# Mutational analysis of a minibinder against a DUF4926 domain-containing protein

A loop phenylalanine, lying beside strands that carry both nonpolar and charged side chains, marked the site examined on a DUF4926 domain-containing protein from Planctomycetaceae. Whether each change strengthened or weakened binding was computed, as were all structures, and nothing was checked by experiment.

Target sequence: MGKKASSTIKAGSNIQVKEGICVPEFPEISCEGWTGMVVEVRGKKVSERTYILEWDDETEQKMPAAYKSQCEEQGLFFKMACLPGDALTLLEG

Starting 64-residue minibinder: MLSIEELFKMYYELIKNSKPEDAESLFEEMKKEADAYSDEEFIANSFLFALAYQKAKEKLALLQ

The starting binder met the target mainly through helix 3, which lay against target Val39, Ile52, Met80 and the loop phenylalanine, Phe77. Helix 2 added salt bridges to target Glu40 and Arg42. Each variant was made from the best design so far and compared with it. All mutations were in the binder.

1. K31G and D35G in helix 2, with A50K in helix 3, were predicted to be strongly deleterious. Binder Lys31 and Asp35 had formed salt bridges with target Glu40 and Arg42, respectively, and Ala50 had rested against target Met80. The variant could not be placed reliably on the target. Lost charge pairs, a helix loosened by glycine and crowding by lysine were all possible causes.

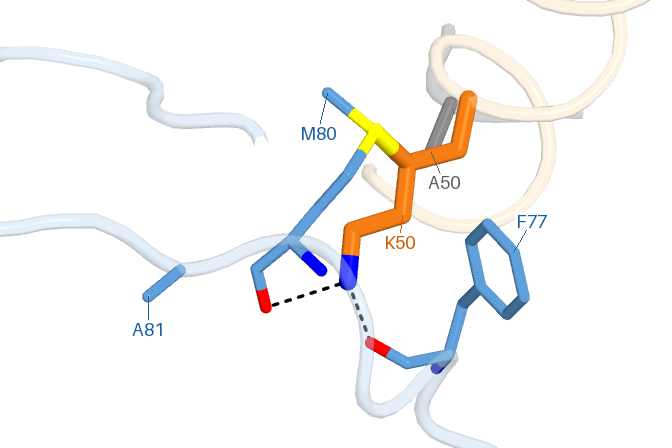
A50K near target Phe77, Met80 and Ala81, with the old side chain in gray, the new one in orange and target residues in blue. The close-ups each come from a single predicted structure, whose polar contacts are dashed; some don't hold up in repeat predictions, and the text doesn't count them.

2. The helix 3 combination F42T, F47Y and K57R was predicted to be highly deleterious. Binder Phe42 had covered target Glu40, Arg42 and Ile52, Phe47 had met target Phe77, and Lys57 had paired with target Glu54. No dependable binding mode emerged. Shrinking Phe42 was the least conservative change, but its effect was not isolated.

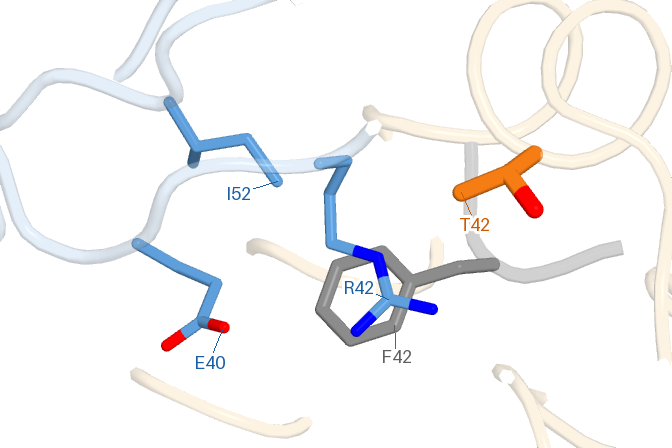
F42T with target Glu40, Arg42 and Ile52.

3. For D39G, F47I and Y53R, the predicted effect was strongly deleterious. The mutations removed the carboxylate paired with target Arg42, the ring beside target Phe77, and a tyrosine that lay on target Val39 and Met80 while hydrogen-bonding to Glu54. Arginine may have suited that partly nonpolar patch poorly, although the modelled complex was too uncertain to tell.

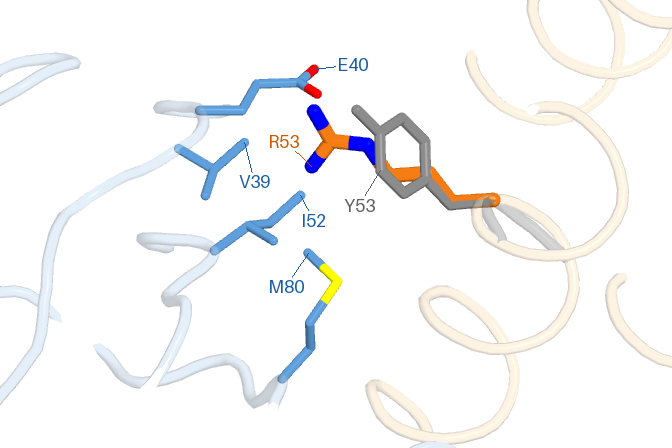
Y53R with target Val39, Glu40, Ile52 and Met80, the old binder superposed on the new pose.

4. Q54K was predicted to be neutral and was not kept. Binder Gln54 had hydrogen-bonded to target Glu54 and touched Phe77 and Met80, whereas lysine retained only Phe77 and formed no salt bridge. Binder Phe47 also lost contact with Phe77. The contacts did not explain why these losses cost so little.

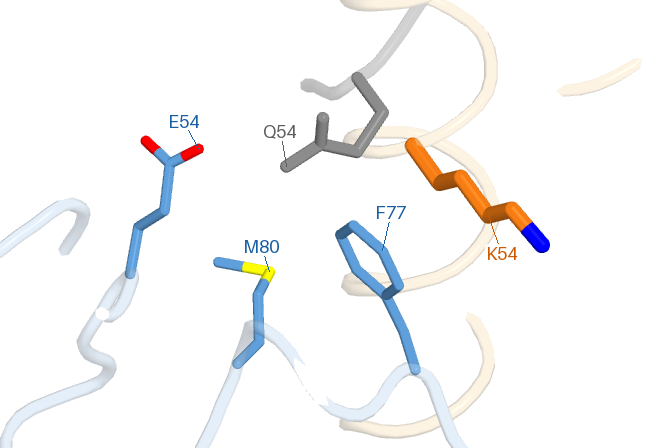
Q54K with target Glu54, Phe77 and Met80.

5. On its own, F47Q was predicted to be deleterious. A polar amide replaced the ring that had leaned on target Phe77, and the binder's placement became uncertain. In this background, the aromatic contact probably helped to seat helix 3.

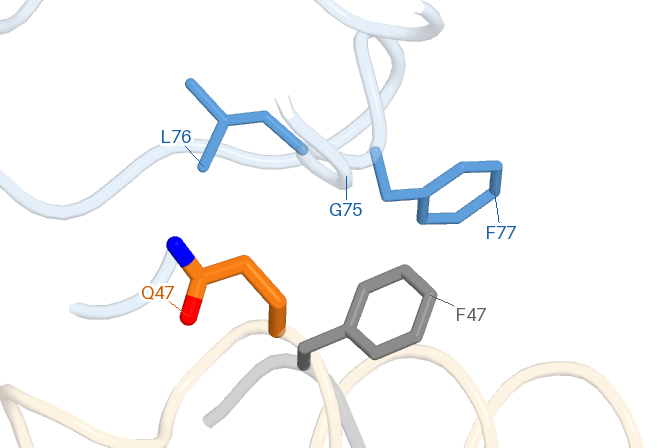
F47Q beside target Gly75, Leu76 and Phe77.

6. L51A, in helix 3, had a deleterious predicted effect. Binder Leu51 had made no persistent contact with the target, and the alanine variant gave no reliable complex, so the contacts offered no explanation. The starting sequence remained the best design so far.

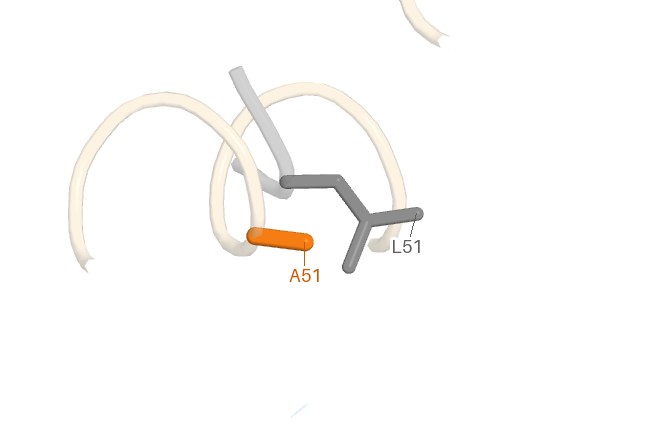
L51A, with no target residue near enough to be drawn.

7. Together, I43M, F47Q and A50G were predicted to be strongly beneficial, and this variant became the best design so far. The binder shifted on the target. Where Ile43 had touched target Thr50, Met43 reached the strand residues Cys82 and Leu83. Binder Gln47 settled among target Glu25, Phe26 and Phe77, hydrogen-bonding to target Tyr67 and, through its backbone, to Glu25 and the Phe77 backbone. Binder Gly50 only grazed target Phe77 and Met80, and helix 2 lost contacts with target Val39. Because F47Q alone had been unfavorable, one or both partner mutations evidently mattered. Glycine may have let the helix approach closely enough for the amide to find a polar partner.

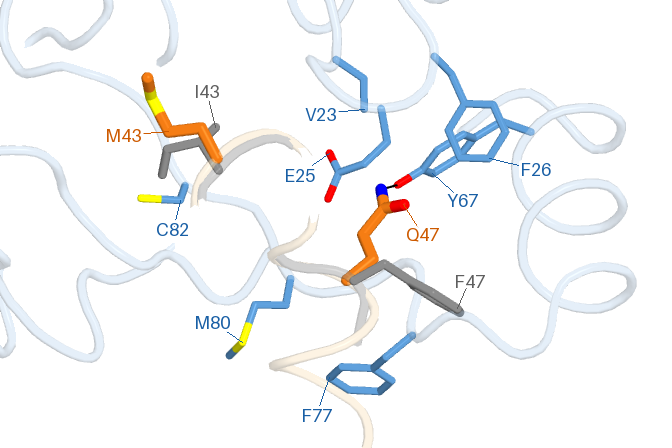
F47Q and I43M with target Glu25, Phe26, Tyr67, Phe77 and Cys82, the old binder superposed on the new pose.

8. The helix 2 mutation E24L was predicted to be neutral and was not retained. Neither glutamate nor leucine engaged the target consistently, which probably explained why exchanging a charge for a nonpolar group made little difference.

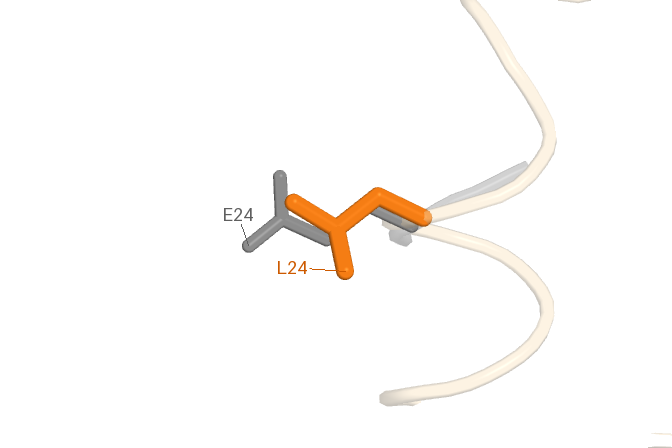
E24L, with no target residue within drawing distance.

9. A variant carrying K31R, A34Q and G50V was predicted to be markedly deleterious. Binder Lys31 had paired with target Glu40, Ala34 had skimmed target Arg42, and Gly50 had faced target Phe77 and Met80. No trustworthy arrangement was obtained. Branched valine may have obstructed the approach of helix 3, though the longer side chains on helix 2 could also have contributed.

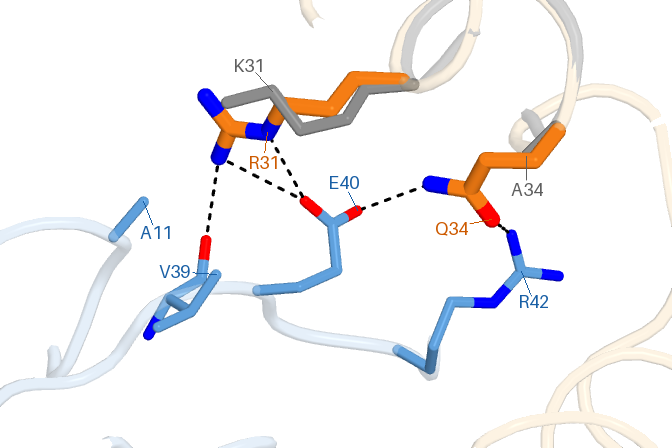
K31R and A34Q with target Ala11, Val39, Glu40 and Arg42, the old binder overlaid on the new pose.

10. A44L, N45Y and Q54W were jointly predicted to be strongly deleterious. Binder positions 44 and 45 stayed at the fringe of target Glu25 despite their added bulk. Trp54 kept the glutamine's contact with target Phe77 and added target Glu54, but binder Gln47 came away from target Phe26. The larger residues may have disturbed the existing fit, although these modest changes did not fully explain so large a loss.

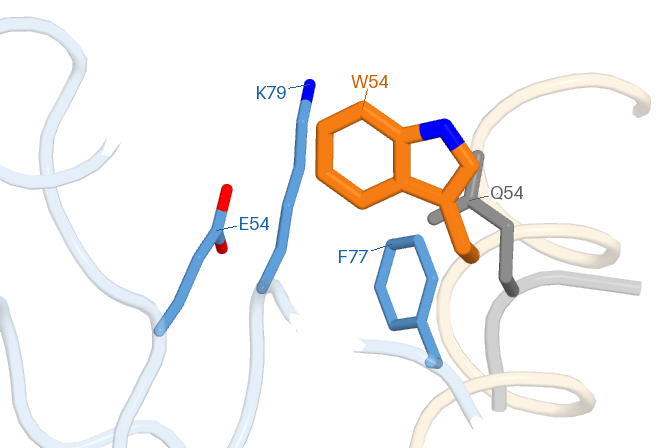
Q54W with target Glu54, Phe77 and Lys79.

11. The single mutation M43V was predicted to be highly deleterious. Valine touched target Thr50 and Cys82 but no longer reached Leu83, and the binder moved, separating its Phe42 from target Cys82. This comparison isolated position 43 and suggested that the long, flexible methionine fitted a surface that a short, β-branched residue could not span.

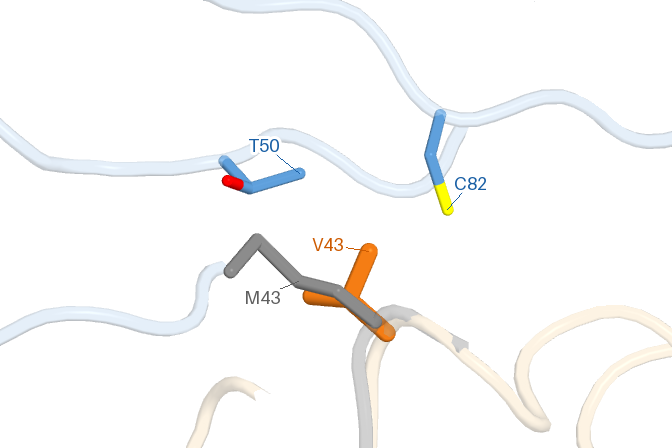
M43V with target Thr50 and Cys82, the old binder overlaid on the new pose.

12. With A44Y, F49Y and G50F, the prediction was strongly deleterious. Binder Tyr44 found no lasting partner, and Tyr49 gave up the contacts that phenylalanine had made with target Ile52 and Met80. Phe50 did lie against target Phe77 and Met80, but binder Ser46 lost target Ala81 and Cys82, including a hydrogen bond to the Cys82 backbone. The ring at position 50 may have propped the helix away from the strand.

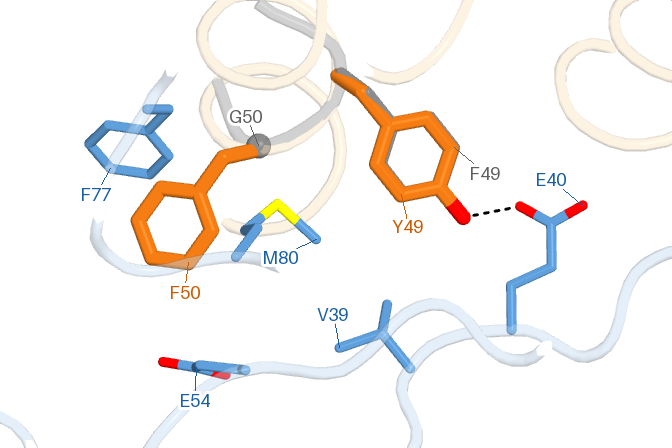
G50F and F49Y with target Val39, Glu40, Glu54, Phe77 and Met80, the old binder superposed on the new pose.

13. Combining N45H, Q47S and L51E was predicted to be severely deleterious. The binder shifted, and Ser47 kept contact with target Phe77 but none of the glutamine's hydrogen bonds. Binder Glu51 left target Gly75, Leu76 and Phe77, where leucine had rested, and His45 made no stable contact. Serine was probably too short to reach target Tyr67, and a carboxylate ill-suited to the nonpolar loop.

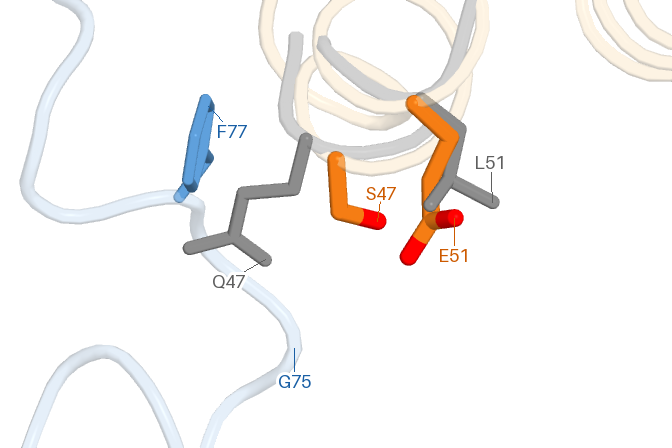
Q47S and L51E with target Gly75 and Phe77, the old binder overlaid on the new pose.

14. L48V was predicted to be neutral, leaving the best design so far unchanged. Binder Leu48 had sat against target Leu76, which valine only brushed, and the salt bridge from binder Asp35 to target Arg42 disappeared. Neither interaction seemed essential.

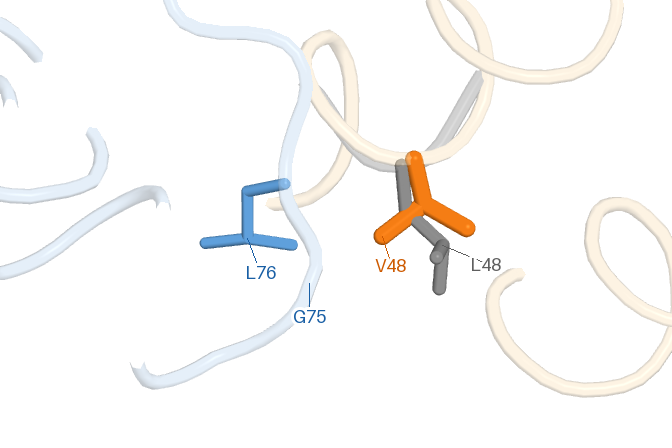
L48V beside target Gly75 and Leu76.

15. Q54K, now made in variant 7, was predicted to be beneficial and was carried forward. Lysine lay against target Phe77 as glutamine had, while binder Leu51 drew back from target Leu76 and Phe77. Unlike in variant 4, the glutamine had no hydrogen bond to target Glu54 to forfeit, which may account for the different outcome. Lysine's methylene chain can suit an aromatic face, but no new contact explained the gain.

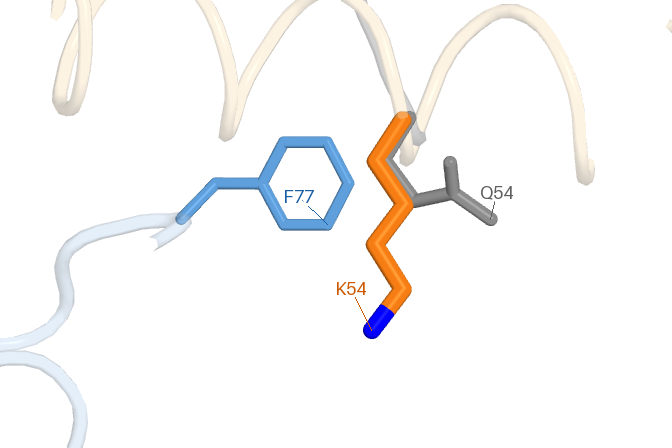
Q54K beside target Phe77.

16. Added to variant 15, L51A was predicted to be beneficial and was retained. Both leucine and alanine made only glancing contact with target Gly75 and Phe77, so the cause was not evident. Alanine may have removed bulk that was no longer useful while preserving the helix. The contrast with variant 6 indicated that the effect depended on the surrounding sequence.

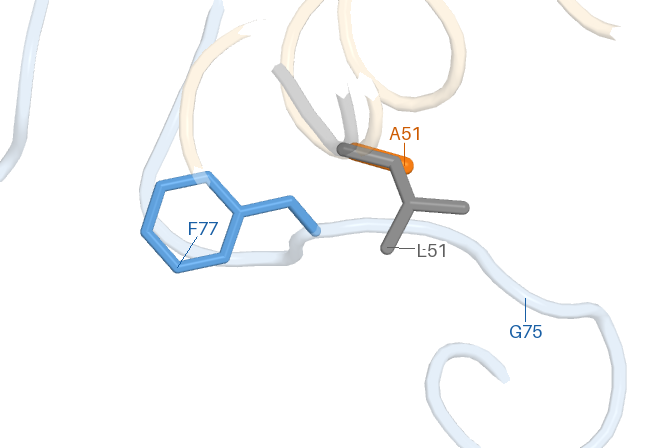
L51A near target Gly75 and Phe77.

17. The set A44G, S46Y and G50K was predicted to be strongly deleterious. Binder Ser46 had nestled against target Ala81 and Cys82, hydrogen-bonding to Glu25 and the Cys82 backbone. Tyrosine touched target Ile52 and Cys82 without those bonds, Lys50 met target Met80, and Gly44 made no consistent contact. The binder was displaced and its Met43 lost target Leu83, as might follow from crowding a close-fitting face.

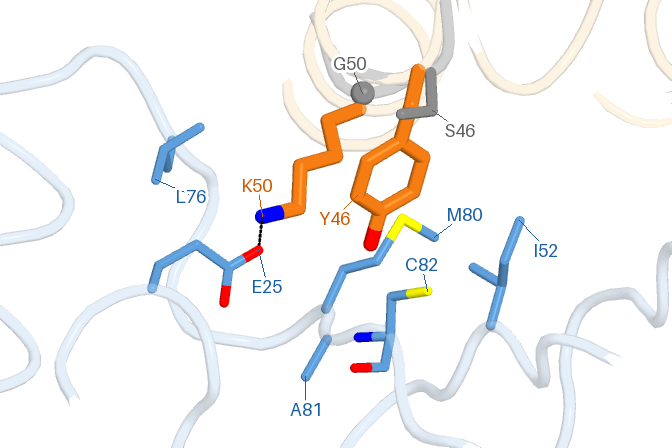
S46Y and G50K with target Glu25, Ile52, Met80, Ala81 and Cys82, the old binder superposed on the new pose.

18. S46K, Q47F and L48I had a highly deleterious predicted effect. Binder Lys46 gained a salt bridge to target Glu25, but the hydrogen-bond network of Ser46 and Gln47 was lost as the binder moved. Phe47 lay on target Gly75 and Leu76, and binder Ile48 lost the leucine's contact with Leu76. The new charge pair apparently could not compensate.

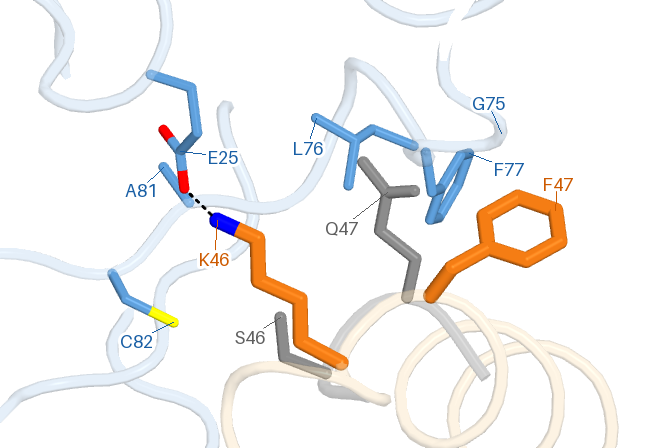
Q47F and S46K with target Glu25, Gly75, Leu76, Phe77 and Cys82, the old binder overlaid on the new pose.

The best design overall was variant 16, carrying I43M, F47Q, A50G, L51A and Q54K. It was predicted to be a large improvement on the starting binder, and its interface was modelled with confidence.

Final sequence: MLSIEELFKMYYELIKNSKPEDAESLFEEMKKEADAYSDEEFMANSQLFGAAYKKAKEKLALLQ

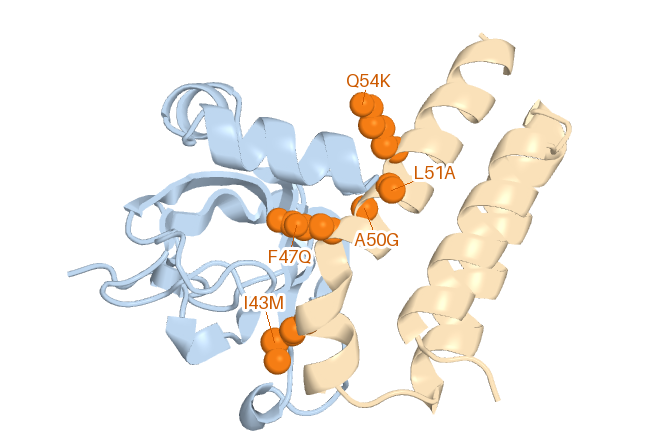
The final complex, with the target in pale blue, the binder in pale orange and side chains that differ from the start as orange spheres.

For this target, the predictions favored a closely seated helix with a polar center and nonpolar flanks. At the center, a small serine at binder position 46 hydrogen-bonded to target Glu25 and the Cys82 backbone, while glutamine at 47 reached target Tyr67. That glutamine was favored only in company with a long, flexible methionine at 43, against target Cys82 and Leu83, and glycine at 50, facing target Phe77 and Met80. In this setting, lysine at 54 and then alanine at 51 were also preferred.

Aromatic binder residues at 42, 49 and 53 covered the surface around target Ile52, Met80 and Val39, and binder Lys31, Asp35 and Asp39 complemented target Glu40 and Arg42, although none of these was tested singly. The predictions argued against valine at 43 and, on the evidence of combined mutations only, against bulk at 46 or 50 and against replacing Gln47 once its hydrogen bonds had formed.